# Recognising a GreA/GreB C-Terminal Domain: A Minibinder Case Study

## The two chains

The target is a transcription elongation factor GreA/GreB C-terminal domain-containing protein from Fictibacillus. Proteins of this family help stalled RNA polymerase resume transcription. The binder is a 64-residue minibinder.

Target: MSMSNVIMLTKEGIQMLKKEIDELTLEINTAESGSRLLMRQRIQEIAAVLDDAVTMPDIREQGDVVELGSFVTLQEQEFMDCFSMTIVHPFEANHLHSRVSALSPVARAMLGKPVNAVIHAELPEEDSISYRIVDIQNCRR

Starting binder: MPLSRRERRRELARLAREYFEENVPGFSFALEDSDEDAERALRFLMAFFESYEELEEELQRYFQ

Predicted structure:
Amino acid sequence: MSMSNVIMLTKEGIQMLKKEIDELTLEINTAESGSRLLMRQRIQEIAAVLDDAVTMPDIREQGDVVELGSFVTLQEQEFMDCFSMTIVHPFEANHLHSRVSALSPVARAMLGKPVNAVIHAELPEEDSISYRIVDIQNCRR
Amino acid sequence: MPLSRRERRRELARLAREYFEENVPGFSFALEDSDEDAERALRFLMAFFESYEELEEELQRYFQ
Repeated sequence: MSMSNVIMLTKEGIQMLKKEIDELTLEINTAESGSRLLMRQRIQEIAAVLDDAVTMPDIREQGDVVELGSFVTLQEQEFMDCFSMTIVHPFEANHLHSRVSALSPVARAMLGKPVNAVIHAELPEEDSISYRIVDIQNCRR
Repeated sequence: MPLSRRERRRELARLAREYFEENVPGFSFALEDSDEDAERALRFLMAFFESYEELEEELQRYFQ
């Protein structure tokens, strides 16, 4: 499903962006001029996103296919280890909190796929990595 | 003396392994201390970043 001009963000992602813009706004007044330009650009970018963003429902249920906002459990197929992640808009990606950009190789391979599908994350000039989708929890419609 | 492309990749792979071990504990290949496992960690992380440059920047920031 494409909503080409709508940015859908998680509730947590919106809260984190609001916190970031508040922090940058305070810091910019004492920043050196070179840093100030980059901070102003980031503030403007966040503000524009927050102005147009739609909040995803925060209740999840068993999902049919992977979509933006899905909490997905994958099993890597060489070593059979499992791990979980949330597929999010690139703007709220945070790898330390397992929030993975929808534009990442693994997310691109799994979007639209059902539970038990084996997907192949394509890497530039590398062998692909295979995963099996073990569980999908989607935001309630 | 600047590092070659191959040397830079090897060093980045070592950082990737350390990042991986700190953030994804218990993954089987991260238990061995070899260049091959470092390369596996790097390739694994590449799947979660939009680009190699983004991953490189994240690792440099994390370990600064």

Structures and effects alike are computed, not measured: each effect reported here rests on how a structure prediction model scores the interface.

## The site

The binder meets a mixed surface. Target strands offer hydrophobic side chains, among them F83, M85, V100 and I129, while nearby loops add H95, L96, L103 and L123. Acidic residues, notably D81, E126 and D127, lie around them.

In the starting model, helix 1 of the binder places R9 by target E126, and Y19 and N23 against target L96. Helix 2 supplies R40, R43, M46, A47 and F48. The loop after it holds F49 against target H95 and E50 at target S101 and L103. Each variant below is built on the current lead, which at first is this starting design.

## The S101 loop and the E126 salt bridge

The first variant combines D33E, S34D and E50M. Binder residues D33 and S34 have no steady target contact, whereas E50 hydrogen-bonds to target S101 and packs against S101 and L103. The combination is predicted to be strongly deleterious, and the lead is unchanged. M50 keeps only the packing on L103. Methionine cannot replace the carboxylate's hydrogen bond, which may contribute to the loss, though three changes came together.

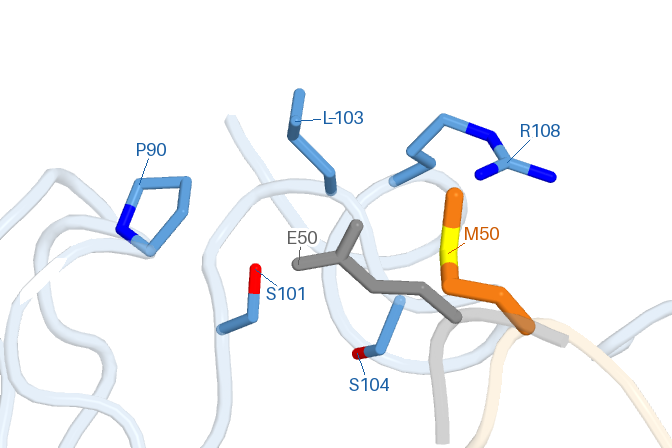
The change E50M near target S101 and L103, with the old side chain in gray, the new one in orange and the target's residues in blue. Only one of the repeated predictions is pictured each time, with dashes for its possible hydrogen bonds; some don't hold up in repeat predictions, and the text doesn't count them.

The next variant is R9K, on helix 1, where the arginine forms a salt bridge with target E126. The change is predicted to be deleterious, so R9 stays. K9 still forms the salt bridge, so the contacts alone do not explain the result. One possible reason is that lysine concentrates its charge on a single amine, while arginine spreads it over a broader group.

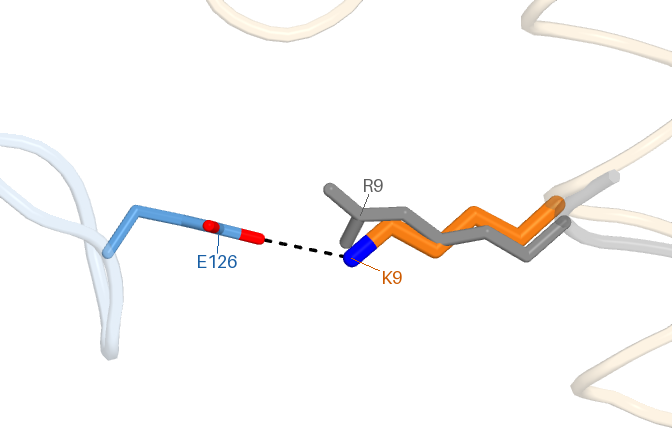
The change R9K beside target E126.

E50R returns to the loop after helix 2, now as a single change. It replaces the acid that bonds to target S101 with a longer, basic side chain. It is predicted to be strongly deleterious, and E50 is retained. The model finds no reliable placement for the new complex, so there are no new contacts to interpret; the reversed charge is a plausible cause.

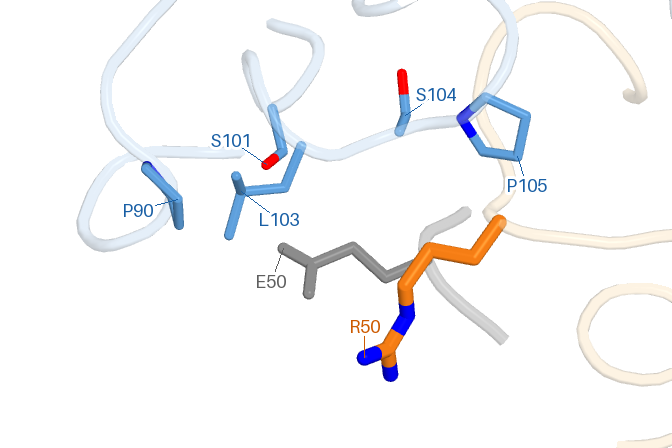
The change E50R near target S101, L103 and P105.

## Helix 1, helix 2 and the H95 contact

This variant joins Y19M, F29A and A47L. Binder Y19 packs on target L96, F29 on target F79, and A47 pairs backbone to backbone with target V106. Together the changes are predicted to be strongly deleterious, and the lead stands. The complex again lacks a trustworthy pose. Leucine's extra bulk at position 47, close to the target backbone, may be part of the problem, but no single change can be blamed.

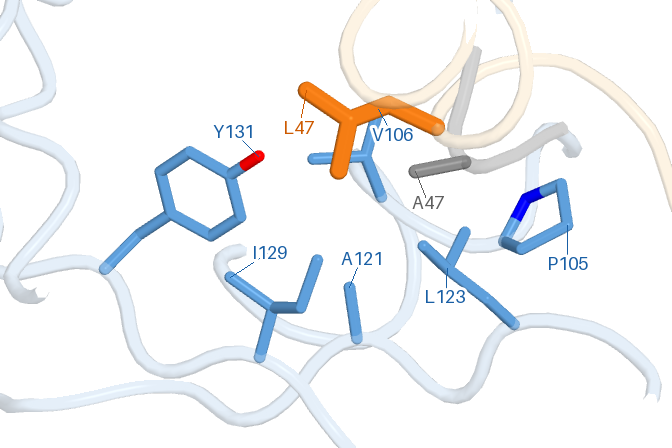
The change A47L near target V106, L123 and I129.

S28A, A38D and M46F come next. The backbone of S28 hydrogen-bonds to target D81, A38 has no steady contact, and M46 packs on target L123 and E126. The set is predicted to be deleterious and is not carried forward. F46 gains broad packing on target P105, V106, A121, L123 and I129, but the whole pose shifts: A47 loses its backbone pairing with V106, and R9 exchanges E126 for D127. The larger aromatic ring may drive that shift, although the other two changes cannot be excluded.

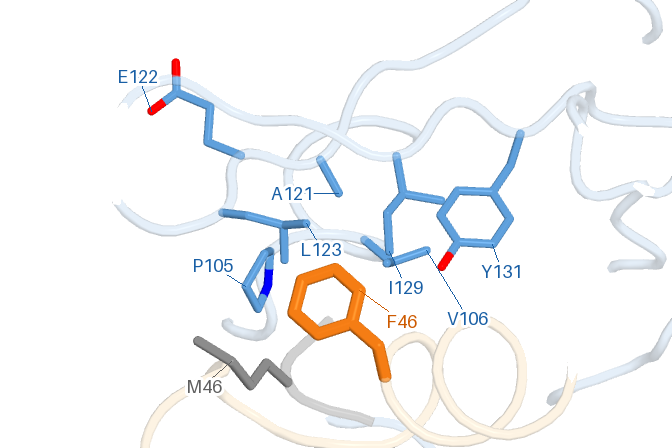
The change M46F near target V106, A121, L123 and I129.

F49H is a single change in the loop after helix 2, where the phenylalanine packs on target H95. It is predicted to be strongly deleterious, so F49 remains. No dependable pose emerges. Histidine is more polar than phenylalanine, and probably a poorer hydrophobic partner here.

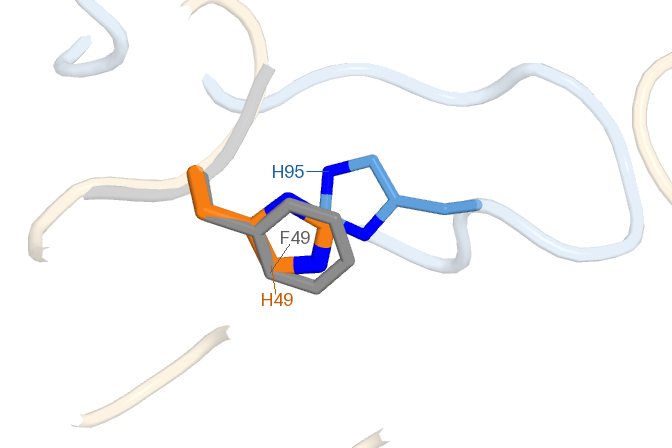
The change F49H beside target H95.

## The V100 strand and the S98 loop

F48I lies on helix 2. The phenylalanine packs on target F83, M85, V100 and V106, and its backbone hydrogen-bonds to target H95. The change is predicted to be beneficial, and it becomes the current lead. I48 keeps the backbone bond and packs on H95 and V100, a shorter list of contacts than before. Elsewhere, R40 gains a salt bridge with target D81, and R43 a hydrogen bond to the backbone of target S128. The smaller side chain may simply fit this strand surface with less crowding.

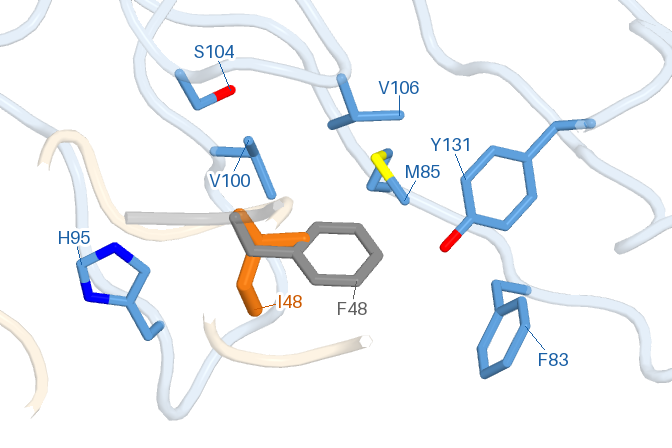
The change F48I near target F83, M85, H95 and V100.

V24Q alters a loop residue of the binder that has no steady target contact. It is predicted to be neutral, and the lead keeps V24. Q24 only grazes target S98, which suits a position at the margin of the interface.

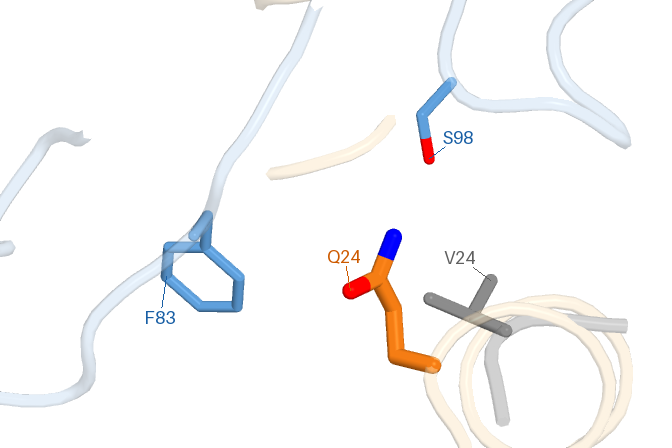
The change V24Q near target F83 and S98.

## The basic residues and the acidic rim

R9Y, R43I and F44W are tried together. R9 bridges to target E126. R43 does too, while also packing on L123 and I129 and hydrogen-bonding to the backbone of D127 and S128. F44 packs on target F83. The variant is predicted to be deleterious, and the lead is kept. Y9 now packs on target L123 and P124, I43 packs on E76, F79, I129 and Y131, and W44 stays on F83, all within a shifted pose. Two positive charges facing an acidic rim have been removed, a likely cost that the added packing does not repay.

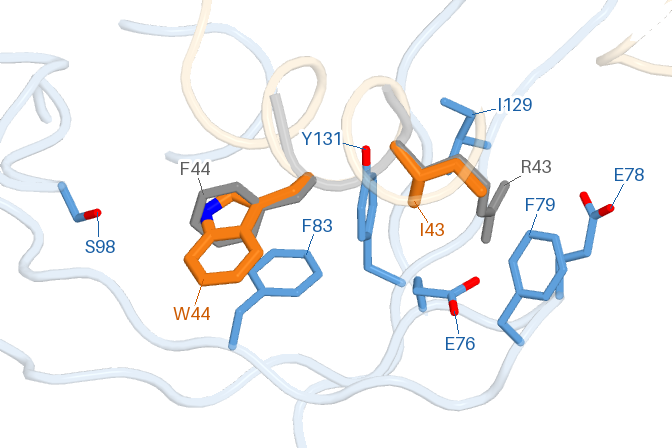
The changes R43I and F44W near target F79, F83, I129 and Y131, with the earlier binder laid onto the new pose.

E11R reverses a charge on helix 1, at a residue with no steady target contact. The change is predicted to be neutral and is not adopted. R11 makes no steady contact either, consistent with a position outside the interface.

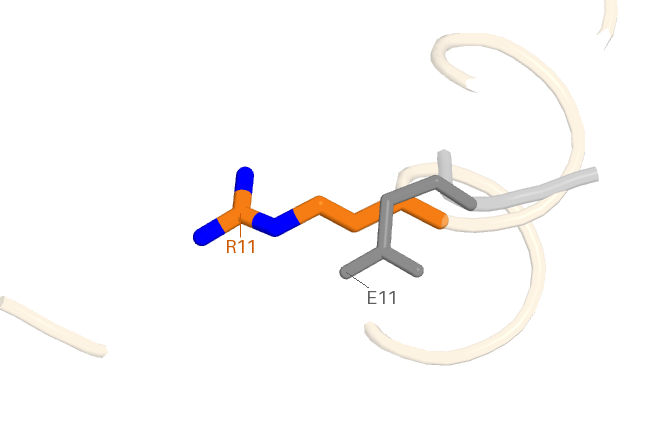
The change E11R, with no target residue close enough to be drawn.

## The L96 face and the L123 to E126 loop

The next variant carries N23M, F29W and M46R. N23 packs on target L96, F29 has no steady contact in this lead, and M46 packs on target L123 and E126. The trio is predicted to be beneficial and becomes the current lead. M23 packs on both H95 and L96; W29 still has no steady contact; R46 packs on L123, bridges to E126 and hydrogen-bonds to the backbone of P124. Methionine's greater hydrophobicity suits L96, and arginine's charge suits E126, but this variant does not separate their effects.

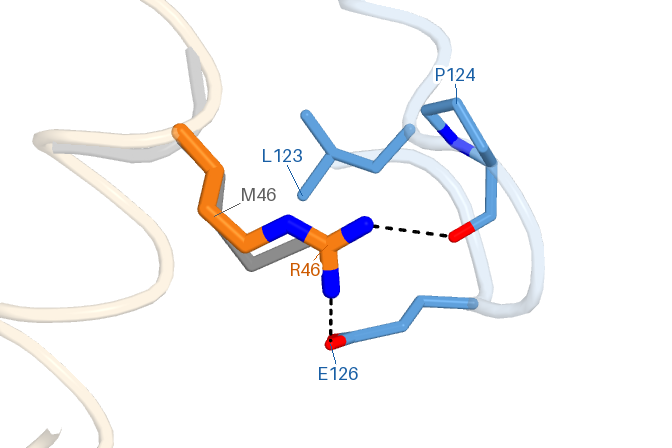
The change M46R near target L123, P124 and E126.

M23N, I48N and E58A follow. M23 packs on target H95 and L96, I48 on H95 and V100, and E58 on helix 3 just brushes L96. The combination is predicted to be strongly deleterious, leaving the lead in place. N23 has no steady contact, N48 keeps its backbone bond to H95 but packs only on V100, and A58 packs on L96. Placing two polar amides where hydrophobic side chains had packed is a reasonable explanation for the group's result.

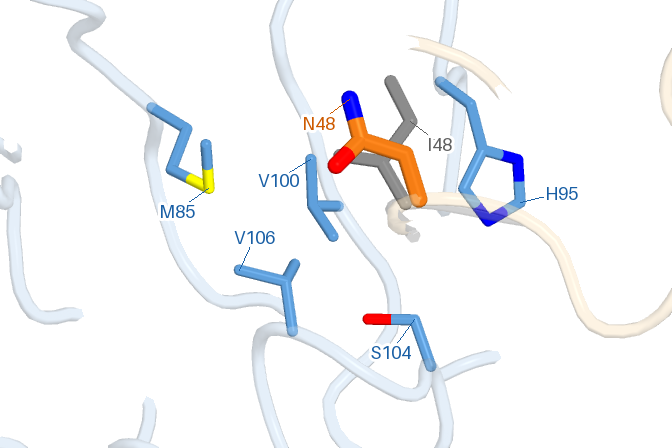
The change I48N near target M85, H95 and V100.

R40L, R46I and Y62M span helices 2 and 3. R40 bridges to target E76 and D81 and packs on F79; R46 contacts L123, P124 and E126; Y62 packs on L96. Together they are predicted to be strongly deleterious, and none is kept. The model settles on no confident arrangement. Losing two positive charges beside acidic residues may matter, but the contributions remain unresolved.

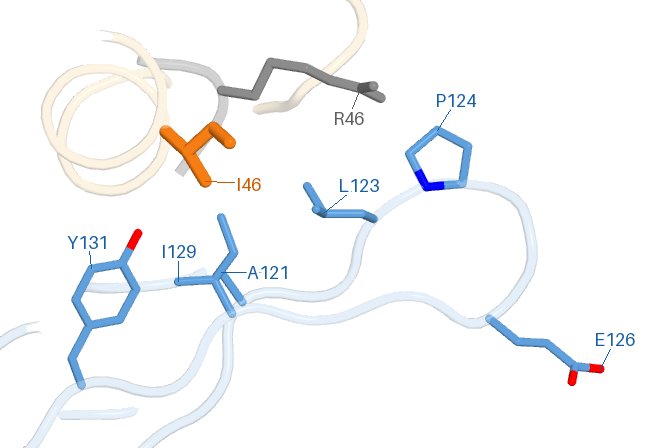
The change R46I near target L123, P124, E126 and I129.

R46M tests position 46 alone, removing the arginine that bridges to target E126. It is predicted to be neutral, and the lead retains R46. M46 packs on L123, P124 and E126, so packing may make up for the missing charge. The earlier gain of the trio therefore does not seem to depend on this arginine.

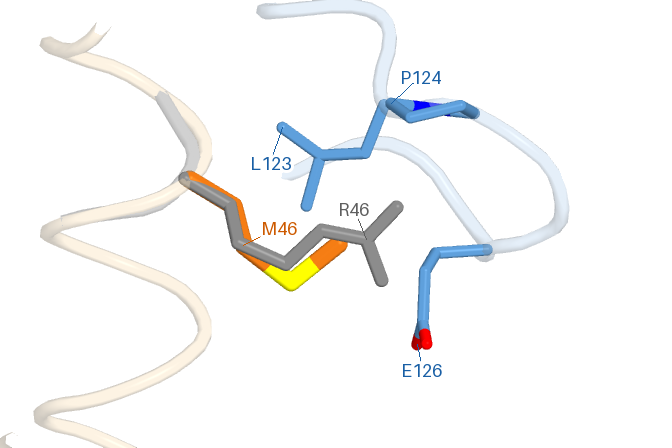
The change R46M near target L123, P124 and E126.

R46D puts an acid at the same position, facing the same target loop. This too is predicted to be neutral, and R46 stays. D46 packs only on L123; R9 and R43 lose their bridges to E126, while R43 gains one with D127. An acid near E126 would be expected to cost something, so the contacts do not fully explain the result.

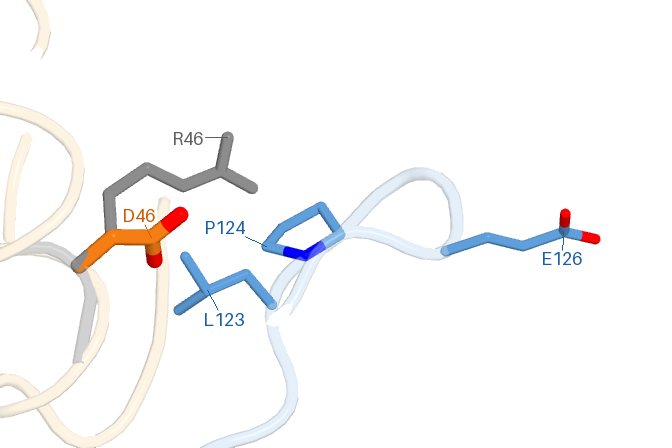
The change R46D near target L123, P124 and E126.

## Helix 1, the S101 loop and the V100 strand

M23S, E36K and E50Y form one variant. M23 packs on target H95 and L96, E36 only skims F79, and E50 bonds to S101 and packs on S101 and L103. The set is predicted to be strongly deleterious, and the lead holds. S23 scarcely reaches L96, K36 has no steady contact, and Y50 packs on P105 instead. The loss of hydrophobic reach at 23 and of the acid at 50 probably both weigh on the outcome.

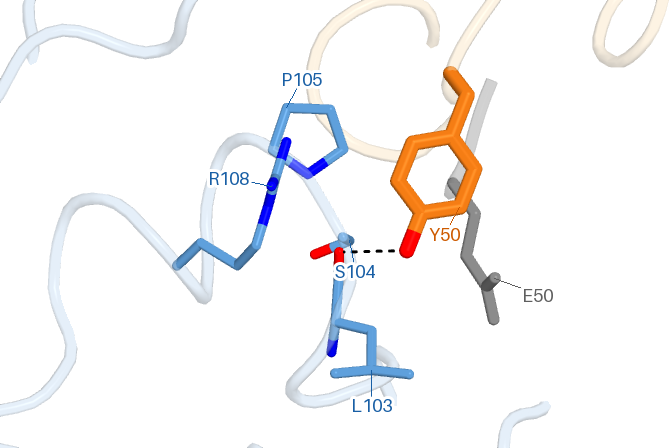
The change E50Y near target L103, S104 and P105, with the earlier binder laid onto the new pose.

I48F restores the original phenylalanine at a position where isoleucine packs on target H95 and V100. It is predicted to be deleterious, and I48 remains. F48 packs on F83, M85, V100 and V106 and keeps the backbone bond to H95, yet M23 loses its packing on L96 and R40 its bridge to E76. The larger ring may crowd its neighbours.

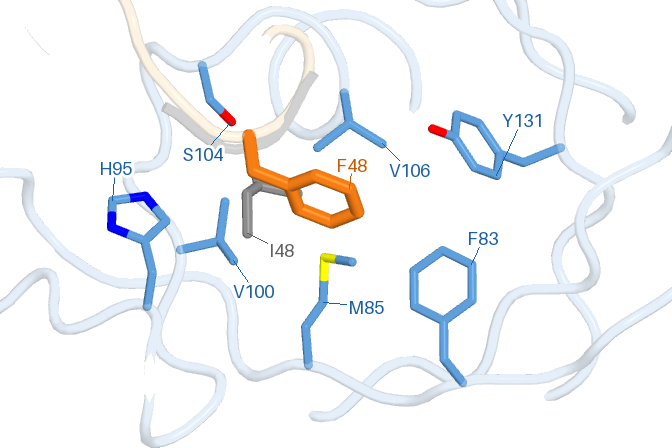
The change I48F near target F83, M85, H95 and V100.

## The assembled interface

The best design overall is the lead carrying N23M, F29W, M46R and F48I. Relative to the starting design, these changes together are predicted to be strongly beneficial.

Final binder: MPLSRRERRRELARLAREYFEEMVPGFSWALEDSDEDAERALRFLRAIFESYEELEEELQRYFQ

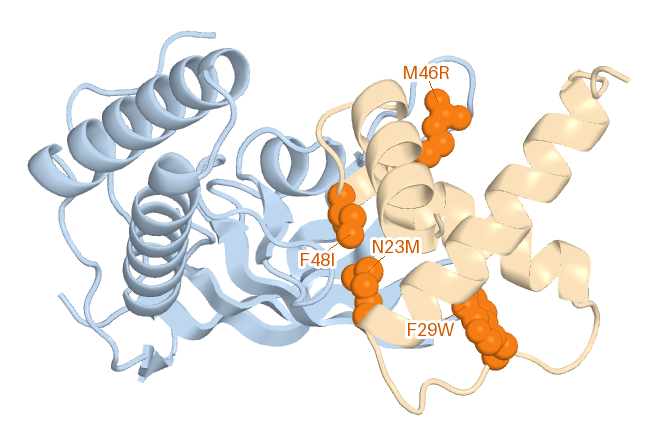
The whole final complex, with the target in pale blue, the binder in pale orange and the side chains that differ from the start as orange spheres.

## What this target wants from a binder

The predictions favor a medium-sized aliphatic side chain at position 48, against target H95 and V100. This is the best-supported lesson: isoleucine does better than phenylalanine in both directions, even though phenylalanine touches more residues. More contacts do not guarantee a better predicted interface.

Position 49 favors an aromatic, hydrophobic residue against H95, and histidine is a poor substitute. Position 50 favors glutamate beside S101 and L103. Arginine fails there alone, and methionine and tyrosine appear only in failing combinations.

Around the acidic rim, arginine is favored over lysine at position 9. Arginines 40 and 43 also look worth keeping, though their replacements were tested only alongside other changes. Position 46 is more forgiving: arginine, methionine and aspartate score about alike.

Against L96, methionine at 23 and tyrosines at 19 and 62 look suitable, but none has been isolated. Asparagine or serine at 23 appears only in weaker groups. Positions 11 and 24 tolerate the single changes tried and offer little predicted leverage. On this surface, the things to avoid are a bulky ring at 48, a polar residue at 49 and a reversed charge at 50.